The target is a thioesterase family protein from Bacillales: MPEVFATGYLVGLLEWACIQAINPHLDFPRELTLGTHINVSHEAATSPGLEVIVRVKLTKVDGRRLEFEVEANDGIEIISRGTHERFVVDAKRFSEKATSKVNG

The starting design is a minibinder of 90 residues: GRRRRELIAPLIFENFSDSPDDYSLVALMYSEEDENGLPTVDARAKLKKNPNVASITMRNGRPYLRPRGEEPRQISLEEAERIVEALLDQ

Structure prediction before any mutation:
């Protein structure tokens, strides 16, 4: 297995960047977002020693649903592009619903 | 101004494995707005092979350094940036 910047790390980085983009615009900590969809390419391999540059942008707000455009490059070429969707939730209601599933 | 980049999230994502081939994700994230005022984030990131460093995470807008096996302690954003930048530049 060649050593590369694995897709899992890339997706996590893209998601986390989207979270950081939106958090200042929420009623934090009462409101949070949950990832609901990711649709990205991983178009080129990157050696782990190369730096990856990510850019994400909120492009659509439809009620509580948020859509982002995301992209990444490794200083040599574009390695990823696509979209990510997040949903704004009330932290207390989400926690109560998750607890209900475990107990009931 | 409004388009000025602000540091928002220095990160060292800790790997729980002791293997010398394991990697940690090291990143710096900056917020800004695009030409239409919509929020954007730019990030610099690298996988660092077994960097032998503490993790850094954000809690309530403040960075916390957690040395392996120890309790987290709050550090300044400037210190966190220096630590993460040094790892990115290696």
């Amino acid at each position: 297995m060649p050593e590369v910047f694995a897709t899992g790390y890339l997706v996590g980085l893209l998601e986390w960047a989207c979270i950081q983009a939106i958090n200042p615009h929420l009623d934090f900590p009462r409101e949070l977002t949950l990832g609901t969809h990711i649709n990205v390419s991983h178009e080129a391999a990157t050696s782990p020693g190369l730096e990856v540059i990510v850019r994400v942008k909120l492009t659509k707000v439809d009620g509580r649903r948020l859509e982002f455009e995301v992209e990444a490059n490794d200083g040599i070429e574009i390695i990823s592009r696509g979209t990510h969707e997040r949903f704004v939730v009330d932290a207390k209601r989400f926690s109560e619903k998750a607890t209900s599933k475990v107990n009931g | 101004g409004r388009r000025r980049r602000e540091l928002i999230a220095p990160l060292i994502f800790e790997n729980f494995s002791d293997s010398p081939d394991d990697y940690s994700l090291v990143a710096l994230m900056y917020s800004e707005e695009d030409e239409n005022g919509l929020p954007t984030v730019d990030a610099r990131a690298k996988l660092k092979k077994n960097p032998n460093v503490a993790s850094i995470t954000m809690r309530n807008g403040r960075p916390y350094l957690r040395p392996r096996g120890e309790e987290p302690r709050q550090i300044s954003l400037e210190e966190a940036e220096r630590i993460v930048e040094a790892l990115l530049d290696q």

The site combines an exposed strand of the target with a neighbouring helical face. The binder's third strand pairs with the target's strand through backbone hydrogen bonds to Val52, Val54, Val56 and Leu58, while its sheet covers the target's helical residues Tyr9, Leu13, Trp16, Ala17, Gln20 and Ala21.

All structures and binding effects here are computed predictions, not laboratory measurements. Each trial makes one or two swaps in the baseline, meaning the best design so far.

## Trial 1: Tyr23 and Ala45

The binder's loop residue Tyr23 hydrogen-bonds to target Glu3 and rests against Pro48, while Ala45, on its third strand, touches target Leu13. If only swaps that improve binding are worth keeping, do glutamine in place of Tyr23 and methionine in place of Ala45 qualify together?

Result: They don't; predicted binding goes down. Met45 reaches target Val54 as well as Leu13, but Gln23 finds no lasting partner, and binder Leu47 leaves target Pro48. Either the lost loop contacts or crowding at position 45 could be responsible.

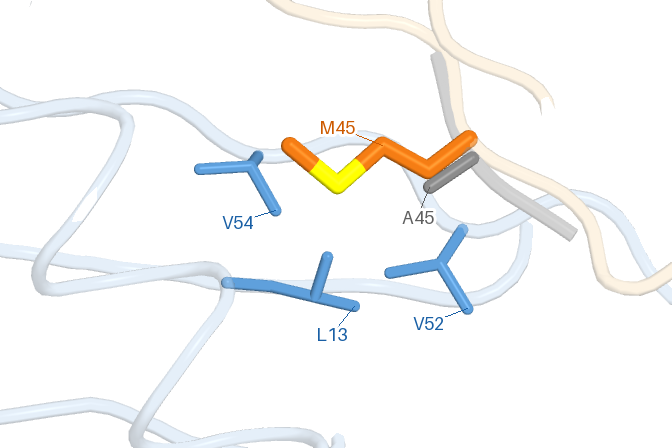
Methionine in place of Ala45 near target Leu13, Val52 and Val54, with the old side chain gray, the new one orange and target residues blue. Each close-up shows one of several predicted models, with close polar atoms joined by dashes; a bond that most other predictions lack is treated as absent in the text.

## Trial 2: Ile8

Ile8, on the binder's first strand, lies against target Gln20. Compared with the baseline, does valine in place of Ile8 improve binding?

Result: Yes, predicted binding improves, and Val8 joins the baseline. Valine keeps the branched shape that suits a strand and still touches target Gln20. The contacts do not explain the gain.

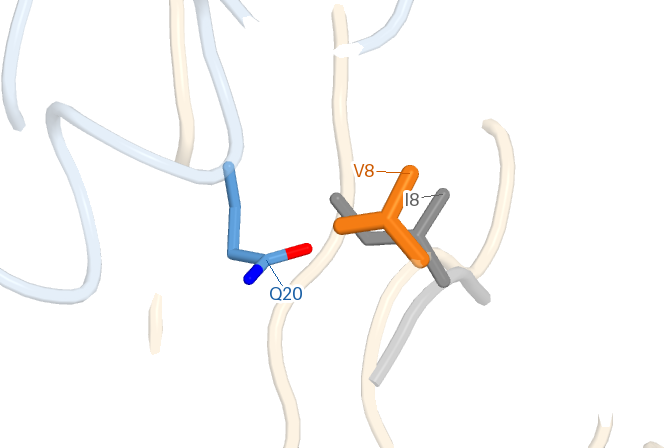
Valine in place of Ile8, beside target Gln20.

## Trial 3: Lys46

On the binder's third strand, Lys46 lies along the target's loop at Gly49, Leu50 and Glu51. Would you rate tyrosine in place of Lys46 as positive, negative or null for affinity?

Result: Strongly negative, the prediction says. Tyr46 hydrogen-bonds to target Glu51 but gives up Gly49 and Leu50, and binder Arg44 comes off target Ile53. A new salt bridge from binder Glu32 to target Arg55 does not compensate. A flexible, positive lysine probably fits this loop and its glutamate better than a rigid ring does.

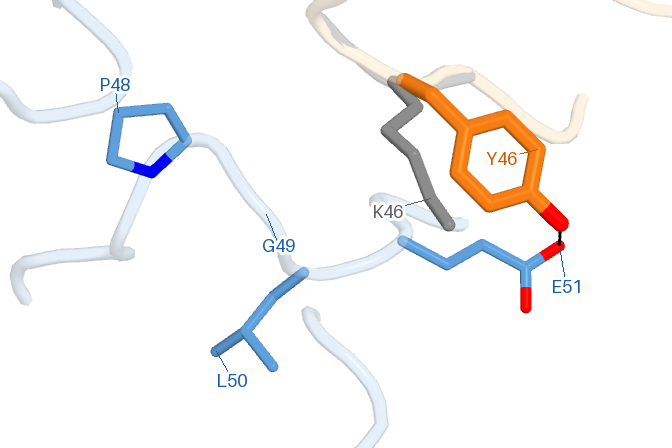
Tyrosine in place of Lys46, with target Pro48, Gly49, Leu50 and Glu51.

## Trial 4: Leu11 and Val41

The binder's first-strand Leu11 touches target Trp16. Its third-strand Val41 meets target Ala17, Gln20 and Ala21 and shares a backbone hydrogen bond with Val56. Do glutamate in place of Leu11 and alanine in place of Val41 weaken the interaction?

Result: Yes, the predicted interaction weakens greatly, and the binder can no longer be placed reliably on the target. Putting a charge against an aromatic ring and shrinking a hydrophobic contact could each be costly, but their effects cannot be separated here.

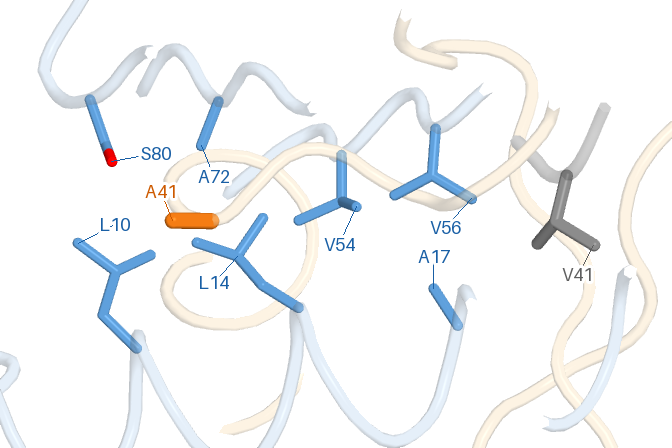
Alanine in place of Val41, laid onto the earlier design's pose, with target residues including Ala17, Val54 and Val56.

## Trial 5: Ala43

Ala43, midway along the binder's third strand, forms a backbone hydrogen bond with target Val54. Does methionine in place of Ala43 qualify as an improvement?

Result: It doesn't; modelled binding drops. Met43 keeps the bond and adds packing against target Leu13, Trp16 and Val54, while binder Ala45 loses its hold on that leucine. The long side chain may disturb an already close fit, so extra contacts need not be a gain.

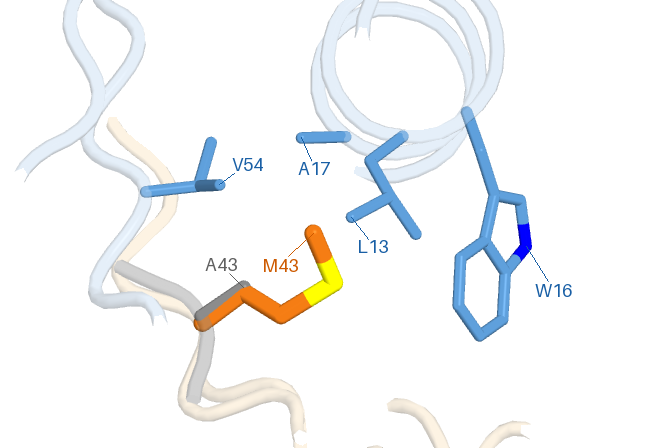
Methionine in place of Ala43, among target Leu13, Trp16, Ala17 and Val54.

## Trial 6: Arg44 and Ala45

Along the same strand, binder Arg44 forms a salt bridge with target Glu51 and lies against Ile53. Binder Ala45 touches target Leu13 and pairs with the backbone of Val52. Do lysine in place of Arg44 and leucine in place of Ala45 improve on the baseline?

Result: No, predicted binding declines sharply, leaving no dependable picture of the complex. Lysine keeps the charge but lacks arginine's reach, and leucine may crowd the paired strands. Neither swap can be blamed alone.

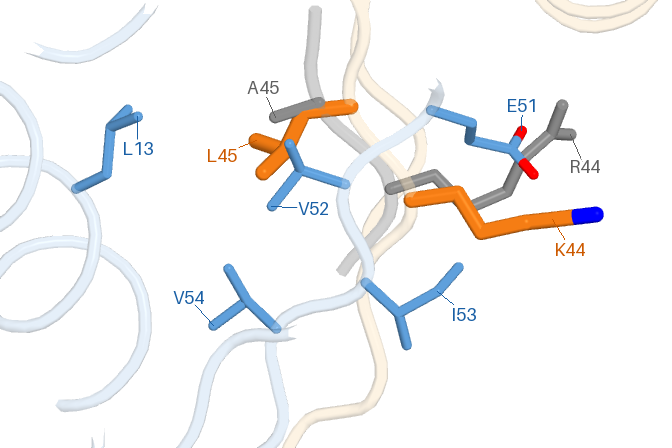
Lysine in place of Arg44 and leucine in place of Ala45, with target Leu13 and Glu51 through Val54.

## Trial 7: Ser17 and Leu47

The binder's loop residue Ser17 hydrogen-bonds to target Tyr9. Its third-strand Leu47 nestles among target Phe5, Tyr9 and Pro48, with a backbone hydrogen bond to the proline. Are aspartate in place of Ser17 and glutamate in place of Leu47 positive, negative or null for affinity?

Result: Negative, as computed. Asp17 has no stable contact, and Glu47 keeps target Tyr9 and Pro48 but loses Phe5 and the backbone bond. This largely nonpolar patch probably suits carboxylates poorly, though either swap could account for the decline.

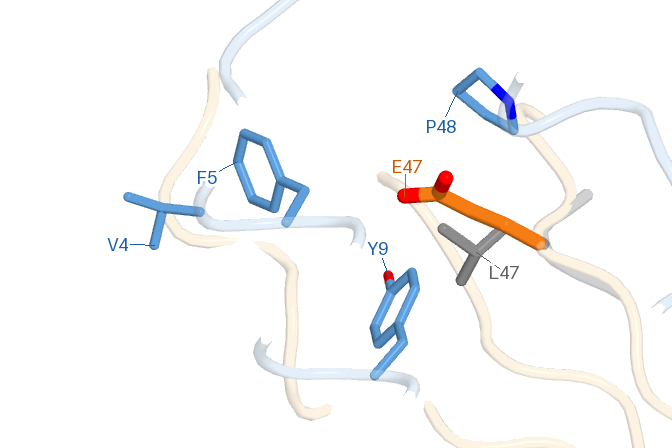
Glutamate in place of Leu47, with target Val4, Phe5, Tyr9 and Pro48.

## Trial 8: Met29

Met29, on the binder's second strand, stretches across target Trp16, Ala17 and Gln20. Does arginine in place of Met29 weaken the interaction?

Result: Yes, the modelled interaction is far weaker, and the binder's position becomes uncertain. The likely problem is burying a charge against a part of the helix that offers no acidic partner.

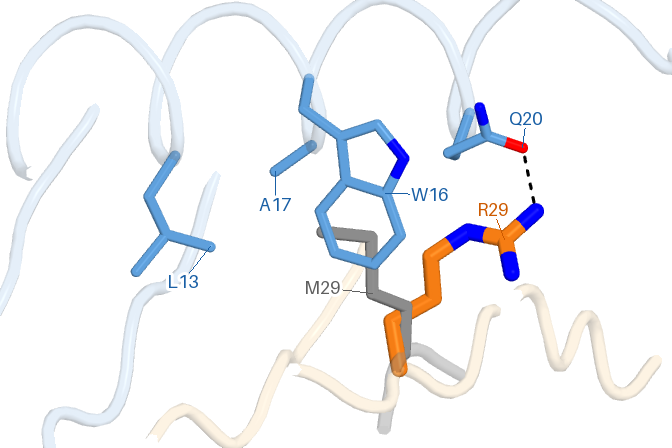
Arginine in place of Met29, with target Leu13, Trp16, Ala17 and Gln20.

## Trial 9: Ala45

Binder Ala45 sets its methyl group against target Leu13 while its backbone bonds to Val52. If we keep only gains in binding, does isoleucine in place of Ala45 make the cut?

Result: It doesn't; predicted binding falls steeply. Ile45 retains both contacts and adds target Val54, but binder Leu47 leaves target Pro48, as it does in the trial with Met45. Bulk here may push the end of the strand out of position.

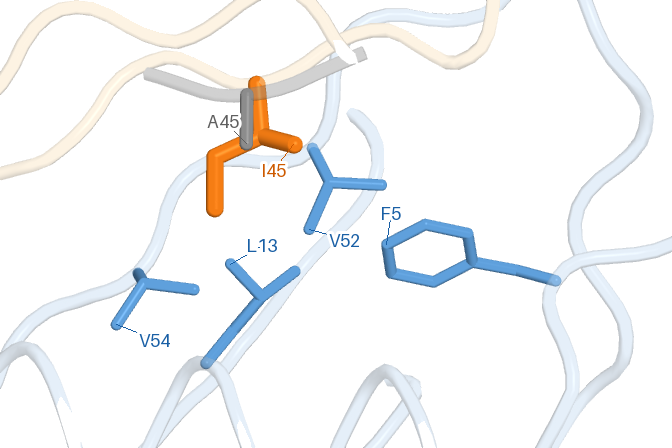
Isoleucine in place of Ala45, with target Phe5, Leu13, Val52 and Val54.

## Trial 10: Asp42

Asp42, on the binder's third strand, makes a salt bridge with target Arg55. Does the version with leucine in place of Asp42 bind better than the baseline?

Result: Yes, computed binding improves, and Leu42 is carried forward. It only grazes target Ile53, Val54 and Arg55, while binder Leu38 gains contact with target Lys57 and binder Asp21 no longer sits close to the like charge of target Glu3. The salt bridge appears dispensable. A larger side chain may cover the target's strand better, although such light contacts leave the cause unclear.

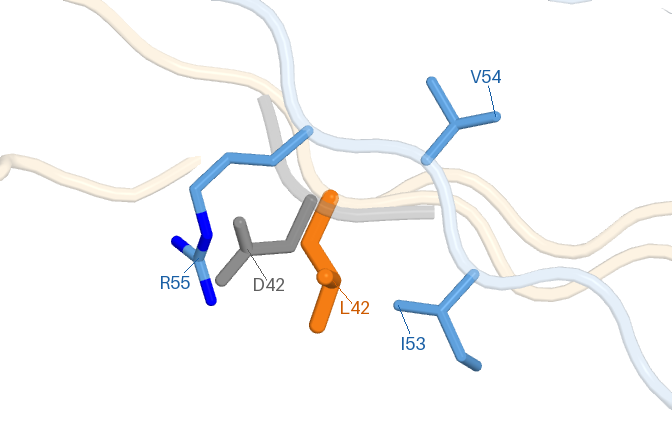
Leucine in place of Asp42, beside target Ile53, Val54 and Arg55.

## Trial 11: Val41 and Asn52

Binder Val41 sits against target Ala17, Gln20 and Ala21, whereas the binder's loop residue Asn52 has no regular contact with the target. How would you rate tryptophan in place of Val41 with aspartate in place of Asn52: positive, negative or null?

Result: Positive for predicted affinity, and both swaps enter the baseline. Trp41 keeps the backbone bond to target Val56 and packs against Ala21, Val56 and Leu58, spanning helix and strand. Binder Ala9 and Ala27 now meet target Trp16, though some other contacts lapse. Binder Asp52 still has no partner, which points to the large ring without yet isolating it.

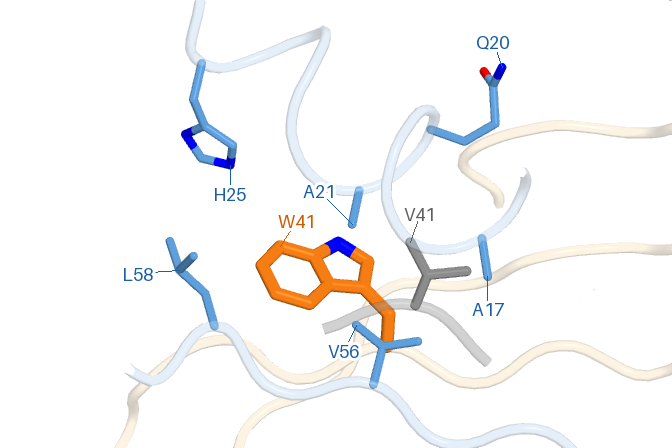
Tryptophan in place of Val41, with target Ala17, Gln20, Ala21, His25, Val56 and Leu58.

## Trial 12: Trp41

Binder Trp41 now covers target Ala21, Val56 and Leu58. With binder Asp52 retained, does valine in place of Trp41 weaken the interaction?

Result: Yes, the predicted interaction weakens. Val41 returns to target Ala17, Gln20 and Ala21, and binder Ala9, Leu11 and Ala27 all lose target Trp16, although binder Phe13 regains it. This reversal isolates tryptophan's contribution, which may come both from filling space and from how it seats the sheet.

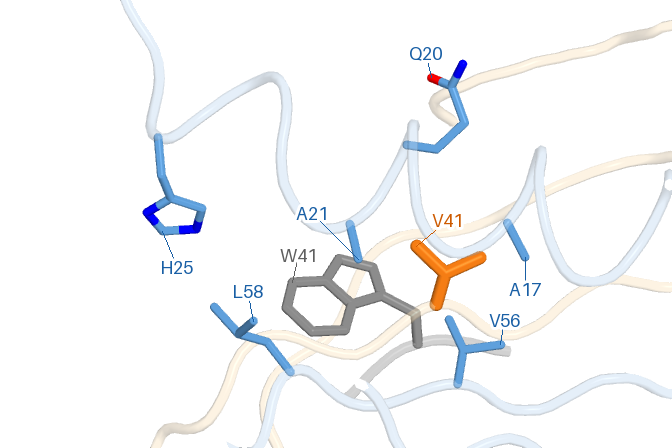
Valine in place of Trp41, with target Ala17, Gln20, Ala21, His25, Val56 and Leu58.

## Trial 13: Ser17 and Leu42

In this baseline, binder Ser17 has no persistent contact, and binder Leu42 rests on target Ile53. Do valine in place of Ser17 and glutamate in place of Leu42 qualify as a gain?

Result: They don't; predicted binding is flat, and neither is kept. Val17 touches target Tyr9. Glu42 holds target Ile53 and forms a salt bridge with Arg55, while binder Glu32 loses its own bridge to that arginine. One ion pair may simply replace another.

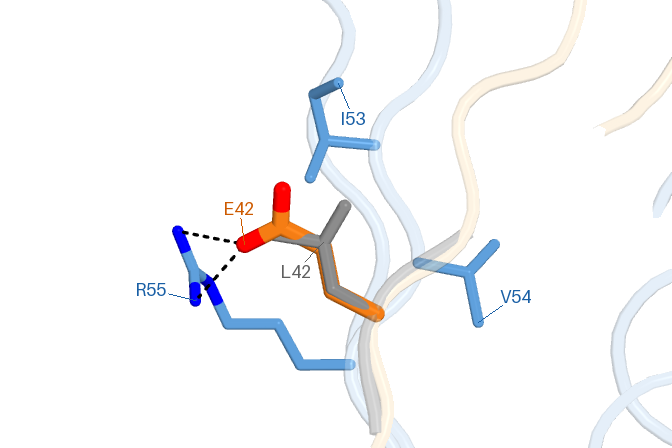
Glutamate in place of Leu42, beside target Ile53, Val54 and Arg55.

## Trial 14: Ala27

Ala27, on the binder's second strand, lies against target Trp16. Does leucine in place of Ala27 improve binding over the baseline?

Result: No, modelled binding declines. Leu27 only brushes target Leu13 and Trp16. Binder Val8 and Ala9 lose target Gln20, and Ala9 also loses the tryptophan. Although other contacts appear, the larger side chain seems to stop the sheet from lying close to the helix.

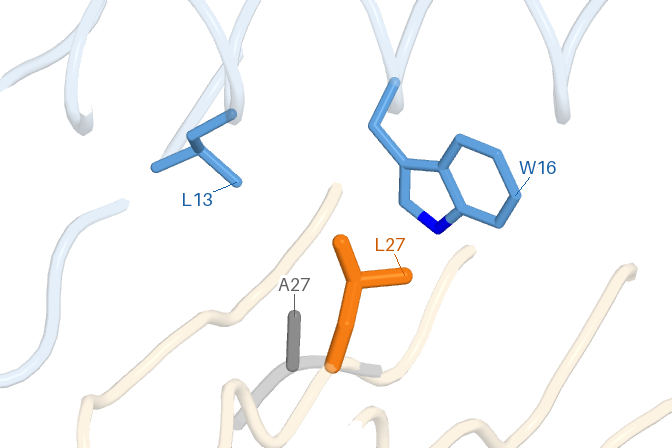
Leucine in place of Ala27, near target Leu13 and Trp16.

## Trial 15: Ser17

The binder's loop residue Ser17 still has no settled partner on the target. On its own, is valine in place of Ser17 positive, negative or null for affinity?

Result: Null, by prediction, so the baseline stands. This time Val17 makes no lasting contact, although binder Phe16 meets target Gly8 and Gly12. Read alongside trial 13, this suggests that glutamate and leucine are about equally acceptable at binder position 42.

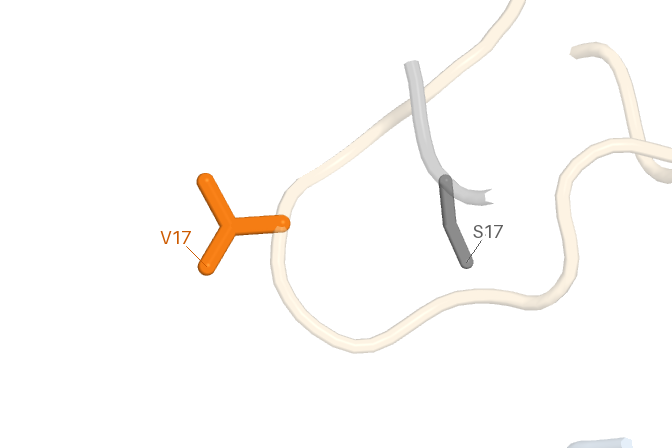
Valine in place of Ser17, with the old binder laid onto the new pose and no target residue near enough to draw.

## Trial 16: Leu28 and Gly61

The binder's second-strand Leu28 just skims target Trp16, and its loop residue Gly61 skims target Phe28. Do phenylalanine in place of Leu28 and alanine in place of Gly61 weaken the interaction?

Result: No, the computed interaction is essentially unaffected, and the baseline stays. The binder's new phenylalanine does not engage the target, while Ala61 settles against target Phe28. Both positions look peripheral.

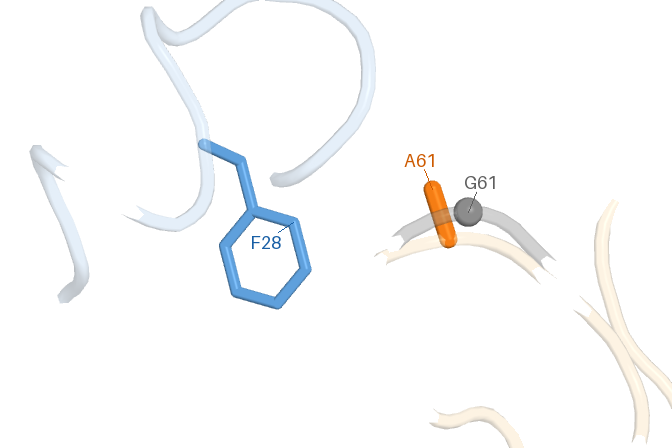
Alanine in place of Gly61, beside target Phe28.

## Trial 17: Leu25

Leu25, on the binder's second strand, contacts target Phe5 and Leu13. Does asparagine in place of Leu25 earn a place by improving binding?

Result: It doesn't; expected binding stays level. Asn25 makes only glancing contact with target Phe5 and Tyr9. Losing hydrophobic packing might be expected to hurt, and the contacts do not explain why it is tolerated.

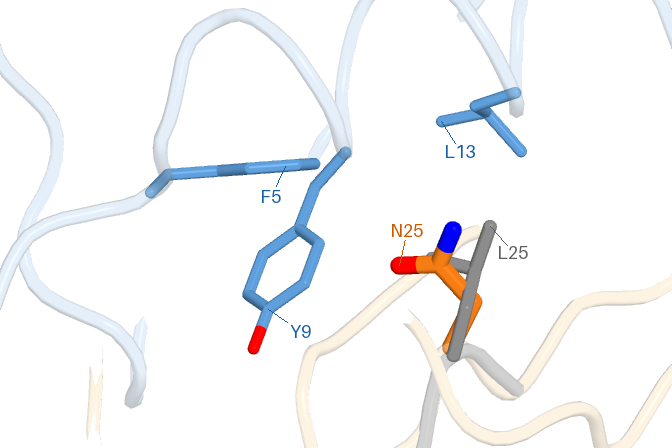
Asparagine in place of Leu25, with target Phe5, Tyr9 and Leu13.

## Trial 18: Ala27 and Trp41

Binder Ala27 touches target Trp16, and binder Trp41 spans target Ala21, Val56 and Leu58. Compared with the baseline, do isoleucine in place of Ala27 and asparagine in place of Trp41 improve binding?

Result: No, predicted binding declines a great deal. Ile27 contacts target Leu13 and Trp16. Asn41 touches target Ala17 and Ala21 and keeps its backbone bond, but no longer packs against Val56 or Leu58. Both swaps plausibly contribute, since enlarging position 27 and shrinking position 41 are each unfavorable in earlier trials.

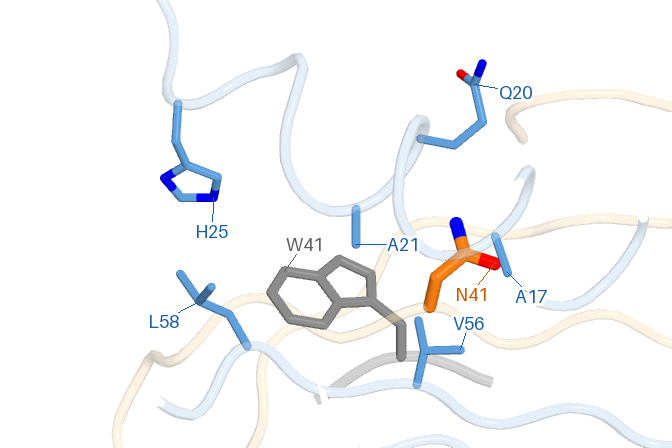
Asparagine in place of Trp41, with target Ala17, Gln20, Ala21, His25, Val56 and Leu58.

## Trial 19: Ala45

Binder Ala45 still touches target Leu13 and bonds to the backbone of Val52. Would you rate leucine in place of Ala45, made alone, as positive, negative or null?

Result: Negative for modelled affinity. Leu45 packs against target Leu13, Val52 and Val54, but binder Tyr23 loses its hydrogen bond to target Glu3, and binder Ala9 and Leu25 come away from the helix. As with methionine and isoleucine, added bulk seems to gain local contact at the expense of the wider fit.

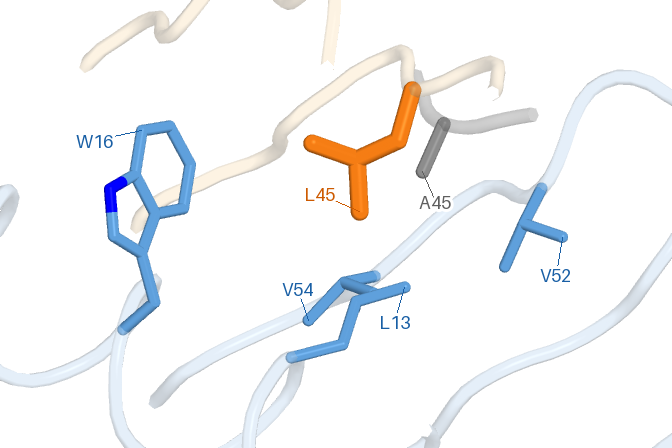
Leucine in place of Ala45, with target Leu13, Trp16, Val52 and Val54.

## The design and its site

The best design is the one from trial 11: GRRRRELVAPLIFENFSDSPDDYSLVALMYSEEDENGLPTWLARAKLKKNPDVASITMRNGRPYLRPRGEEPRQISLEEAERIVEALLDQ

It carries valine in place of Ile8, tryptophan in place of Val41, leucine in place of Asp42 and aspartate in place of Asn52. Its interface is modelled with confidence, and it is predicted to bind far better than the starting design.

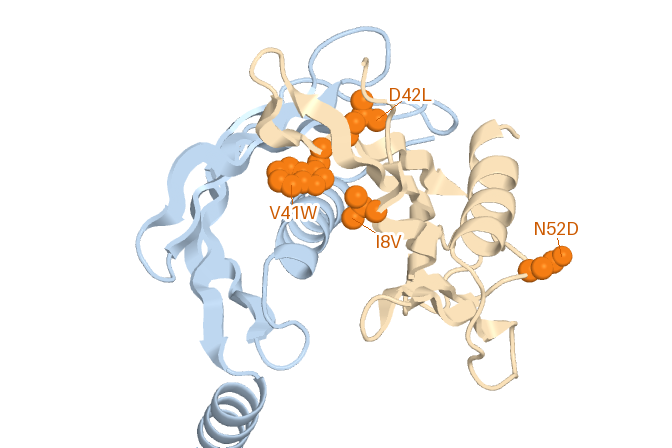
The whole final complex, with the target pale blue, the binder pale orange and side chains that differ from the start as orange spheres.

The predictions favor a binder whose third strand pairs with the backbone of target Val52, Val54 and Val56, with side chains sized to the space along it. Binder position 41 does best with a large hydrophobic ring reaching target Ala21, Val56 and Leu58. Positions 43 and 45, and position 27 on the second strand, favor alanine over every larger residue tried. Position 42 accepts leucine or glutamate, both of which reach target Ile53, so coverage seems to matter more there than charge.

Against the target's helical face, the favored binder residues are nonpolar: valine at 8, methionine at 29 and, judging only from paired swaps, leucine at 11 and 47. Near target Glu51, the predictions favor keeping the binder's long, positive Lys46 and possibly Arg44. Binder positions 25, 28 and 61 tolerate the swaps tried, and position 17 tolerates valine. The changes predicted to be worth avoiding are charges against the nonpolar surface, a rigid ring at 46, a small residue at 41, and bulk where alanine lets the two proteins lie close.